# Mutating a minibinder against a bacterial copper-binding protein

The starting design is a helical minibinder of 87 residues, and its target is a copper-binding protein from Pseudomonadota.

Target sequence: MQRREMIAAGLALLIAIPAAHAQTRTSSVSGVVVKIDPSLAKITLKHGEIPNLHMEAMTMVFAVRDGAMLNGLKAGDKVRFEAEEINGAKTVTEIRSAR

Starting design: SPFISPETIEKLKKLEKEIEKAIETGNLSPEVVKKLQKEVEDLLKEDPDVKKFLKKILSKLGNKFADNEEANDLIFKLYSVIKKHDQ

This is the structural model for those sequences.
């Protein structure tokens, strides 16, 4: 009885390194594309909180690591993205359509 | 929300106006940016409860000047002071 329930709980414990994804230094953030400037490799995002940058939800212009990352995105698109400080600039490092 | 002193509230209001004026006048030289960063850092050292209010001020200004890349860069650099203070 108790041992069998513990074994089922024990299997849950053995599943146990979801902490690896929870401990990433970057956060996946929801946003909406406001505008895109592919020639300058810039994107304006209305975004949720960005915990790894200590930023509140707001609308800001971000650099992108590579202008090709913006291919297929347009104003109004819902996205998920990650951002970091690179060379003193807030930079989108991952971005994808959320639909 | 945390209580902060009236003196600290006044310092926060002055800082907000100073940042806003620097953006509006385009006076965003590296020297001005460093001065503003120092002011943020000094407020955080003086009263750590100001962090939440600073983030709200910066969010408000970021939204007001969302189309201004120099303003965005300043706002981000001021958030970076808060990030370093938390480390």
């Amino acid at each position: 009885m108790q041992r069998r329930e513990m074994i089922a709980a024990g299997l849950a414990l053995l599943i146990a390194i979801p902490a690896a994804h929870a401990q990433t230094r970057t956060s996946s953030v929801s946003g909406v594309v406001v505008k895109i400037d592919p020639s300058l490799a810039k994107i304006t995002l209305k975004h949720g909180e960005i915990p790894n940058l200590h930023m509140e939800a707001m609308t800001m212009v971000f650099a992108v690591r590579d202008g090709a990352m913006l291919n297929g995105l347009k104003a109004g698109d819902k996205v998920r993205f990650e951002a970091e400080e690179i060379n003193g600039a807030k930079t989108v490092t991952e971005i994808r359509s959320a639909r | 929300s945390p209580f902060i002193s009236p003196e600290t509230i006044e310092k926060l209001k002055k800082l907000e106006k100073e940042i806003e004026k620097a953006i509006e006048t385009g006076n965003l030289s590296p020297e001005v940016v460093k001065k503003l960063q120092k002011e943020v850092e000094d407020l955080l050292k003086e009263d750590p409860d100001v962090k939440k209010f600073l983030k709200k001020i910066l969010s408000k200004l970021g939204n007001k000047f969302a189309d201004n890349e120099e303003a965005n860069d300043l706002i981000f650099k001021l958030y970076s002071v808060i990030k370093k203070h938390d480390q």

The binder sits on the target through helix 3, helix 4 and the loop between them. Helix 3 follows the target's His54 to Thr59, a loop running into a strand. Helix 4 stretches from the target's Lys42 and Val61, across Met55 and Leu53, to His54.

All structures and effects on binding here are computed rather than measured. Each variant mutates the template, meaning the best design so far, and is compared with it. Mutated residues always belong to the binder.

## Phe76 to Tyr

Phe76, on helix 4, rests against the target's Leu53, Met55, Glu85, Ala89 and Lys90. Think of Tyr here as a large predicted downgrade to binding. The variant cannot be placed reliably on the target. Tyr adds only a hydroxyl, which suggests a snug site with little tolerance for a polar tip.

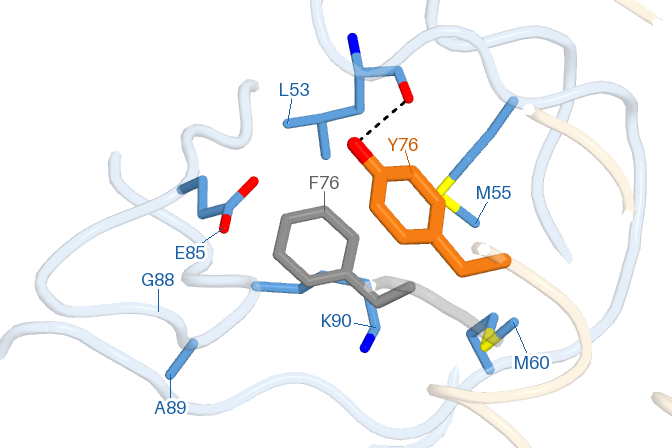
Phe76 to Tyr near the target's Leu53, Met55 and Lys90, with the old side chain gray, the new one orange and target residues blue. Each close-up shows one of several predicted models, with close polar atoms joined by dashes; the description keeps to bonds found in a majority of the models.

## Lys55 to Arg and Glu69 to Phe

Lys55, on helix 3, touches the target's His54 and Glu56, while Glu69, on helix 4, meets Val61 and forms a salt bridge with Lys42. With Arg and Phe in their places, the binder is predicted to bind far worse. No dependable pose emerges. Phe cannot form the salt bridge, a plausible cost, though either mutation could be responsible.

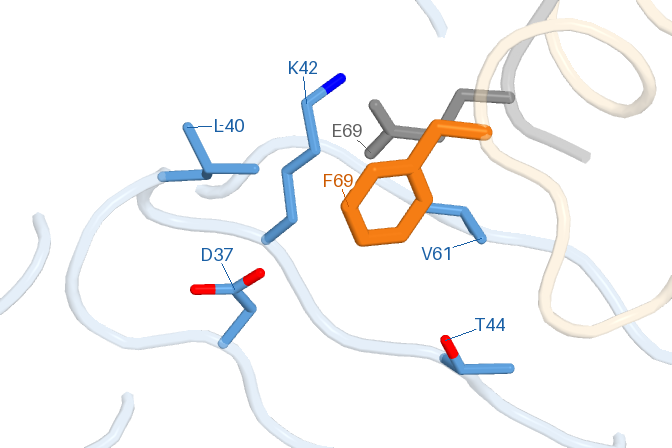
Glu69 to Phe near the target's Lys42 and Val61.

## Lys55 to Val and Asp67 to Asn

Lys55 lies beside the target's His54 and Glu56, and Asp67, in the loop, grazes its Lys35. Prediction places the Val and Asn variant far below the template. Its position on the target is uncertain. Each mutation removes a charge near an opposite one, so weaker electrostatic attraction may be to blame.

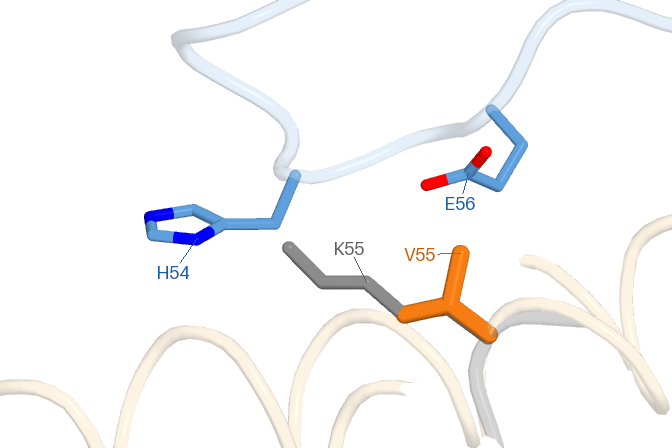
Lys55 to Val, laid onto the template's pose, near the target's His54 and Glu56.

## Gly62 to Glu and Tyr79 to Leu

Gly62, on helix 3, brushes the target's Met58 and Thr59, and Tyr79, on helix 4, leans on His54, Met55 and Met58. Think of Glu and Leu together as a major setback for predicted binding. The modelled complex is unreliable. Glu may crowd a close approach, or Leu may fill too little of the ring's space.

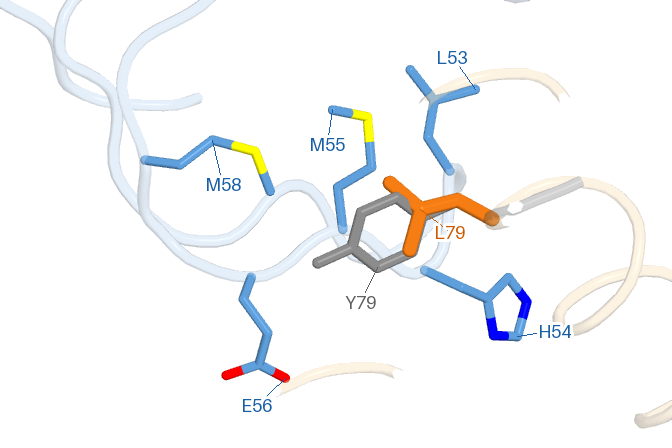
Tyr79 to Leu, laid onto the template's pose, near the target's His54, Met55 and Met58.

## Leu54 to Ile and Ser80 to Met

Leu54, on helix 3, has no lasting contact with the target, and Ser80, on helix 4, only just reaches its Glu85. As for this pair, the binder ends up with far better predicted binding, and the variant becomes the template.

Ile54 stays clear of the interface, while Met80 settles against the target's Leu53 and Glu85. Binder Ser59 loses a hydrogen bond to the target's Ala57 backbone. The long, flexible Met probably covers nonpolar surface that Ser cannot reach, although its effect is not separated from that of Ile54.

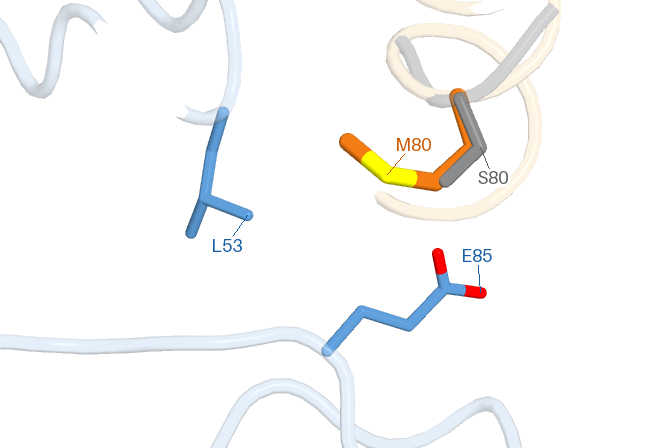
Ser80 to Met near the target's Leu53 and Glu85.

## Lys83 to Thr

Lys83, late in helix 4, lies against the target's His54. The Thr variant is computed to fall far below the template. Thr keeps that contact and adds a hydrogen bond to His54, while binder Tyr79 loses touch with the target's Glu56. A new hydrogen bond evidently need not repay the loss of a long, charged side chain.

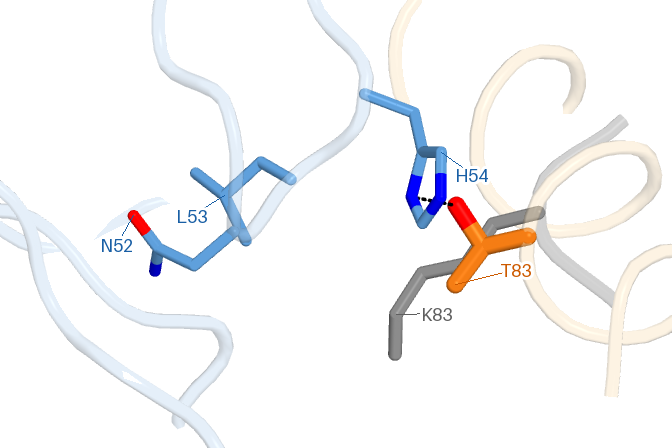
Lys83 to Thr near the target's Leu53 and His54.

## Asp73 to Phe and Tyr79 to Leu

In the current template, Asp73 on helix 4 forms a salt bridge with the target's Lys90, and Tyr79 touches Met55, Glu56 and Met58. Think of these mutations as a steep drop in expected binding.

Phe73 finds no stable partner, Leu79 only skims the target's Leu53, His54 and Met55, and binder Phe76 leaves Met55. Helix 3 gains a salt bridge from Lys55 to the target's Glu56 and a hydrogen bond from Ser59 to its Ala57 backbone. The losses along helix 4 seem to outweigh these gains.

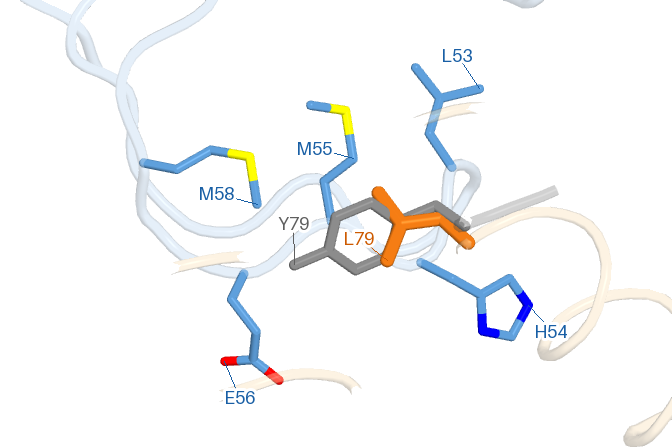
Tyr79 to Leu near the target's Leu53, His54 and Met55.

## Ala66 to Val

Ala66, in the loop, sits against the target's Thr59. With Val, the binder ends up binding better in the prediction, and this variant is the new template. Val keeps the same partner. Elsewhere, binder Ser59 gains contact with the target's Met58 and binder Tyr79 loses Glu56. The added methyl groups probably fit more closely against Thr59.

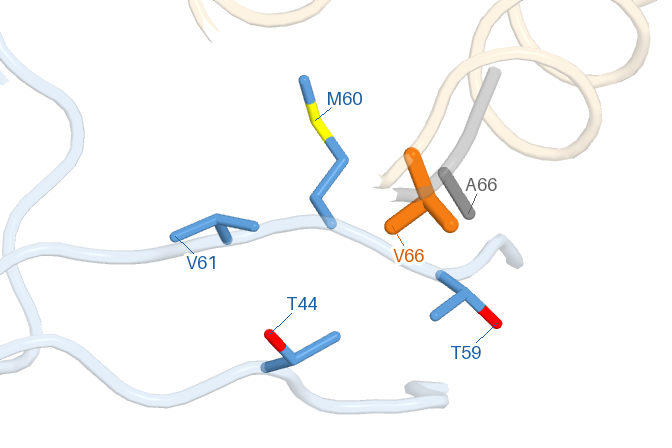
Ala66 to Val near the target's Thr59 and Val61.

## Ser59 to Tyr

Ser59, on helix 3, now touches the target's Glu56 and Met58. Modelling puts the Tyr variant far beneath the template. Tyr retains only Glu56. Binder Lys55 stops resting on the target's His54, and binder Asn63 loses both Met58 and its hydrogen bond to the Thr59 backbone. The bulky ring likely pushes helix 3 away.

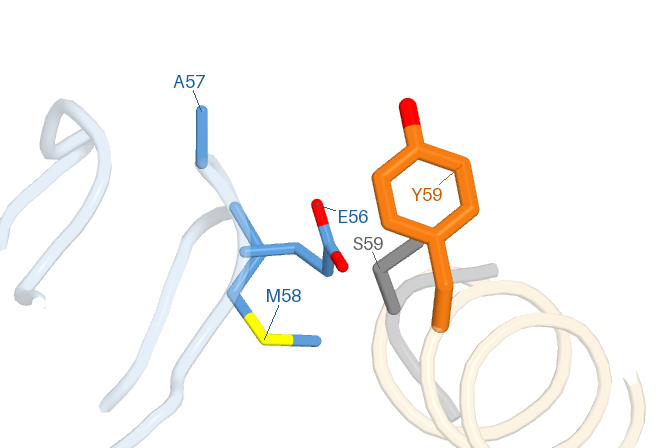
Ser59 to Tyr near the target's Glu56 and Met58.

## Lys83 to Tyr

Lys83 has the target's His54 as its partner. Think of Tyr as a severe downgrade to predicted binding. The ring still touches His54, so the contacts do not explain the drop. Since a large side chain fails as a small one does, size alone seems not to be the issue.

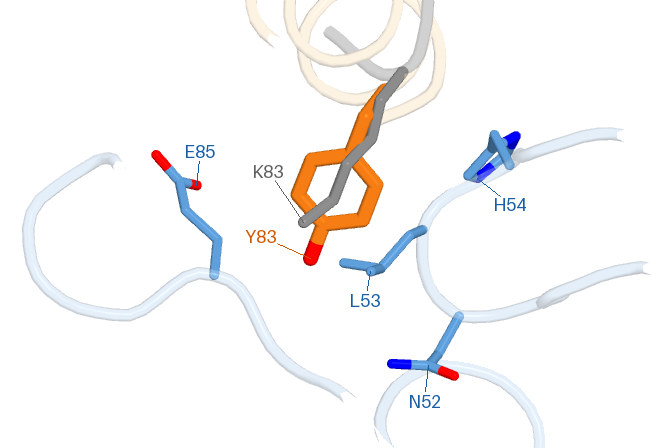
Lys83 to Tyr near the target's His54 and Glu85.

## Asn72 to Trp

Asn72, on helix 4, nestles against the target's Met60 and Val61 and hydrogen bonds to Lys90. As for Trp, the binder is expected to bind much worse. No convincing pose is found. Trp is probably too large for this spot, and it lacks the amide oxygen that can accept a hydrogen bond from lysine.

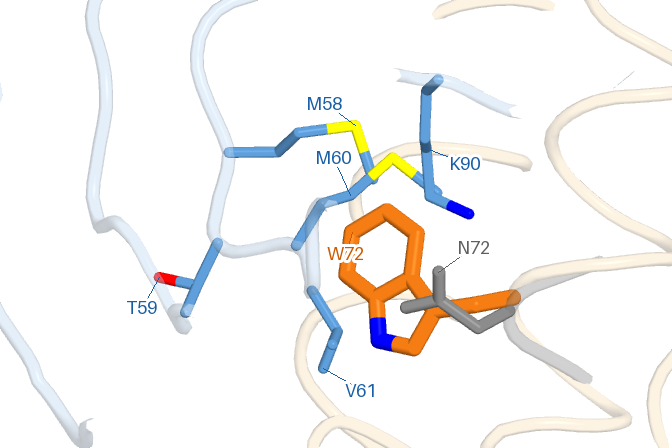
Asn72 to Trp, laid onto the template's pose, near the target's Met60, Val61 and Lys90.

## Phe76 to Val and Tyr79 to Trp

Phe76 contacts the target's Met55, Glu85, Ala89 and Lys90, and Tyr79 contacts His54, Met55 and Met58. The Val and Trp variant lands far below the template in predicted binding. Its placement is unresolved. Val may leave a hollow and Trp may overfill its site, but their effects cannot be told apart.

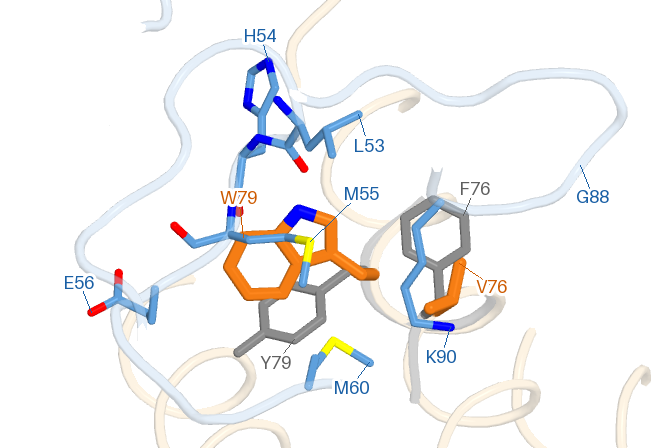
Phe76 to Val and Tyr79 to Trp, laid onto the template's pose, near the target's His54, Met55 and Lys90.

## Lys83 to Gln

Lys83 runs alongside the target's His54. Think of Gln as a large loss in computed binding. It keeps the contact and adds a hydrogen bond to the backbone of the target's Asn52. Gln has much of the reach of Lys without its charge, hinting that the charge matters.

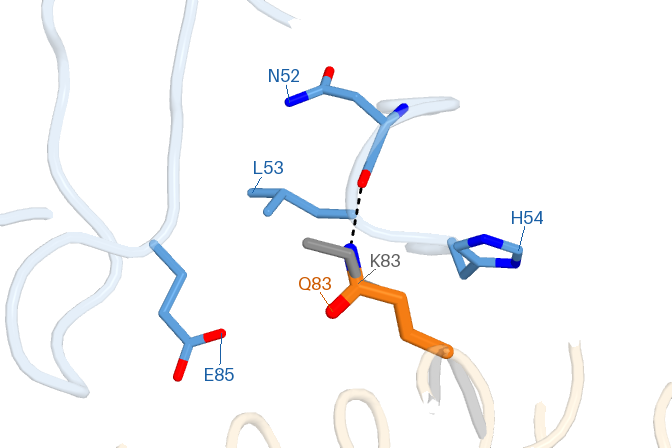
Lys83 to Gln, with the old binder laid onto the new pose, near the target's Asn52 and His54.

## Lys51 to Arg and Lys55 to Arg

On helix 3, Lys51 makes no consistent target contact, while Lys55 touches the target's His54 and Glu56 and hydrogen bonds to the His54 backbone. With both changed to Arg, the binder ends up with worse predicted binding. Arg51 remains unengaged. Arg55 forms a salt bridge with Glu56 but gives up His54, possibly a poor trade even with the charge preserved.

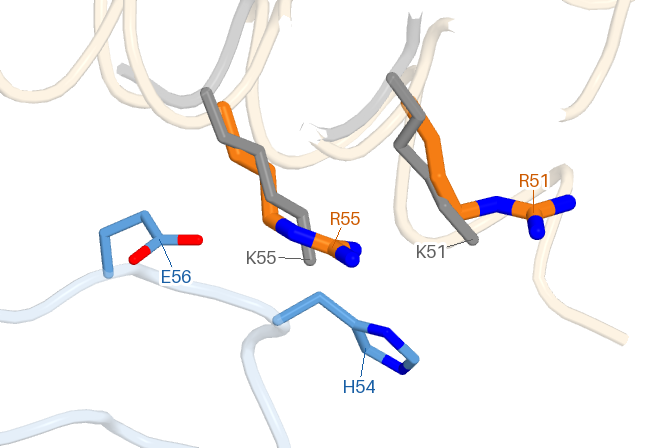
Lys51 to Arg and Lys55 to Arg, shown with the target's His54 and Glu56.

## Lys83 to Ser and Asp86 to Thr

Both residues meet the target's His54, and Asp86, at the end of helix 4, also hydrogen bonds to it. Calculation places the Ser and Thr variant far behind the template. Both new side chains touch His54, but the hydrogen bond is gone. That may contribute, though the other replacements of Lys83 suggest that losing the lysine could be enough.

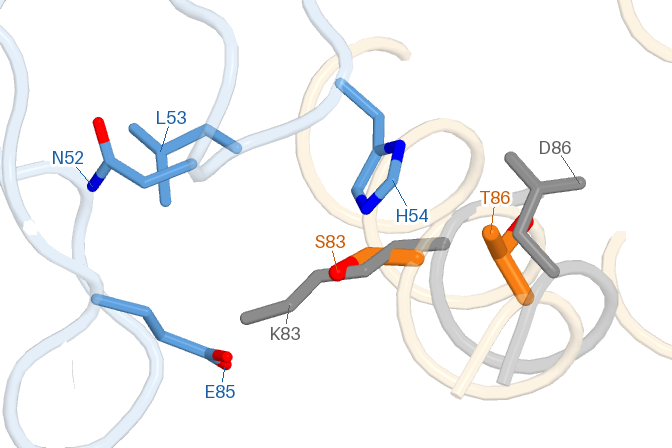
Lys83 to Ser and Asp86 to Thr near the target's His54.

## Ile75 to Leu and Asp86 to Glu

Ile75, on helix 4, lightly brushes the target's Met58, and Asp86 touches and hydrogen bonds to His54. Think of this pair as a heavy blow to predicted binding. Leu75 has no persistent contact, while Glu86 keeps both interactions with His54. Such small contact changes leave the size of the drop unexplained.

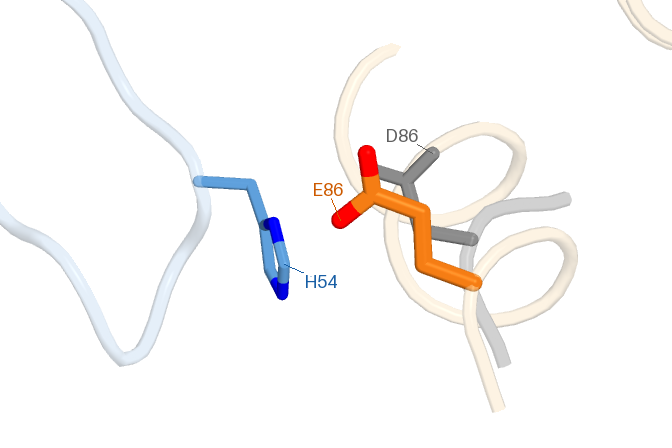
Asp86 to Glu beside the target's His54.

## Asn63 to Arg and Met80 to Ala

Asn63, on helix 3, touches the target's Met58 and hydrogen bonds to the Thr59 backbone, while Met80 covers Leu53 and Glu85. As for Arg and Ala, the binder comes out far weaker in the prediction. It has no trustworthy pose. Arg may be too long for the backbone hydrogen bond and Ala too short to reach Leu53, and either could account for the result.

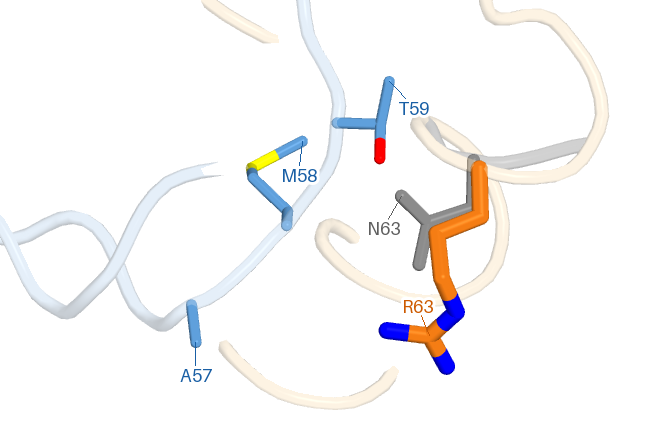
Asn63 to Arg near the target's Met58 and Thr59.

## Lys83 to Glu

Here the charge of Lys83, next to the target's His54, is reversed. The Glu variant ranks far below the template in predicted binding. Glu still touches His54, but binder Asp86 loses its hydrogen bond to that residue. Every replacement at position 83 removes a positive charge, which may help hold the nearby Asp86 or the helix end in place.

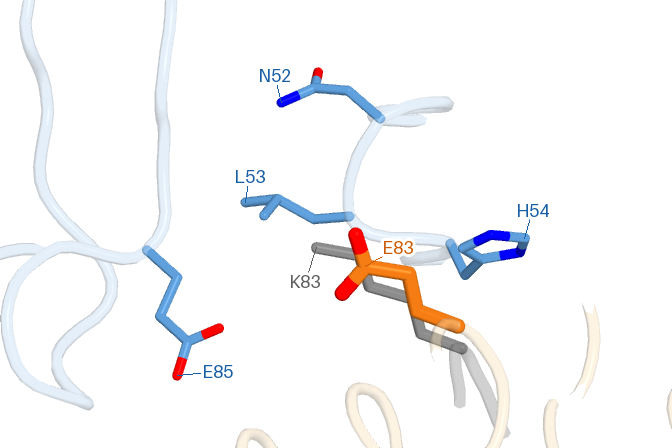
Lys83 to Glu near the target's His54 and Glu85.

## Ser59 to Ala and Asp67 to Glu

Ser59 touches the target's Glu56 and Met58, and Asp67 now forms a salt bridge with its Lys35. Think of this pair as an upgrade to predicted binding, and it is carried forward. Both new residues keep the same partners, so the contacts reveal no cause. Ala stays small and favors a helix, while the longer Glu may reach Lys35 more easily, and either could help.

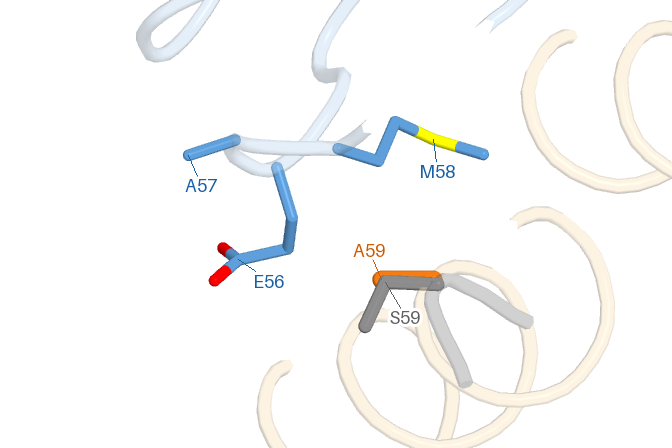
Ser59 to Ala near the target's Glu56 and Met58.

## The final design

The best design carries Leu54 to Ile, Ser59 to Ala, Ala66 to Val, Asp67 to Glu and Ser80 to Met. It is predicted to bind far better than the start, and its interface is modelled with confidence.

Final sequence: SPFISPETIEKLKKLEKEIEKAIETGNLSPEVVKKLQKEVEDLLKEDPDVKKFIKKILAKLGNKFVENEEANDLIFKLYMVIKKHDQ

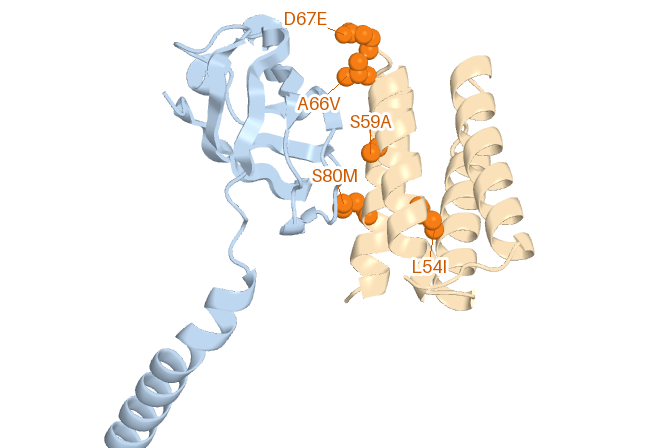
The whole final complex, with the target pale blue, the binder pale orange and the side chains that differ from the start as orange spheres.

## What this target wants from a binder

The predictions favor an aromatic and nonpolar center on helix 4: Phe76 and Tyr79 around the target's Met55, and Met80 reaching its Leu53. Val66 suits the target's Thr59, and a small residue at binder position 59 appears to let helix 3 sit close.

Around that center, they favor keeping the polar contacts. Binder Asn63 and Asn72 hydrogen bond to the target's backbone at Thr59 and Val61, and binder Glu67 and Glu69 pair with its Lys35 and Lys42. Lys55, Lys83 and Asp86 flank the target's His54. Much of this evidence comes from paired mutations, but the preference for Lys83 is shown repeatedly on its own.

The predictions argue against bulky rings at binder positions 59 and 72, a hydroxyl on Phe76, and giving up charges that face opposite ones. They also warn against judging a mutation by an added hydrogen bond or salt bridge, since several variants gain one and still fare worse.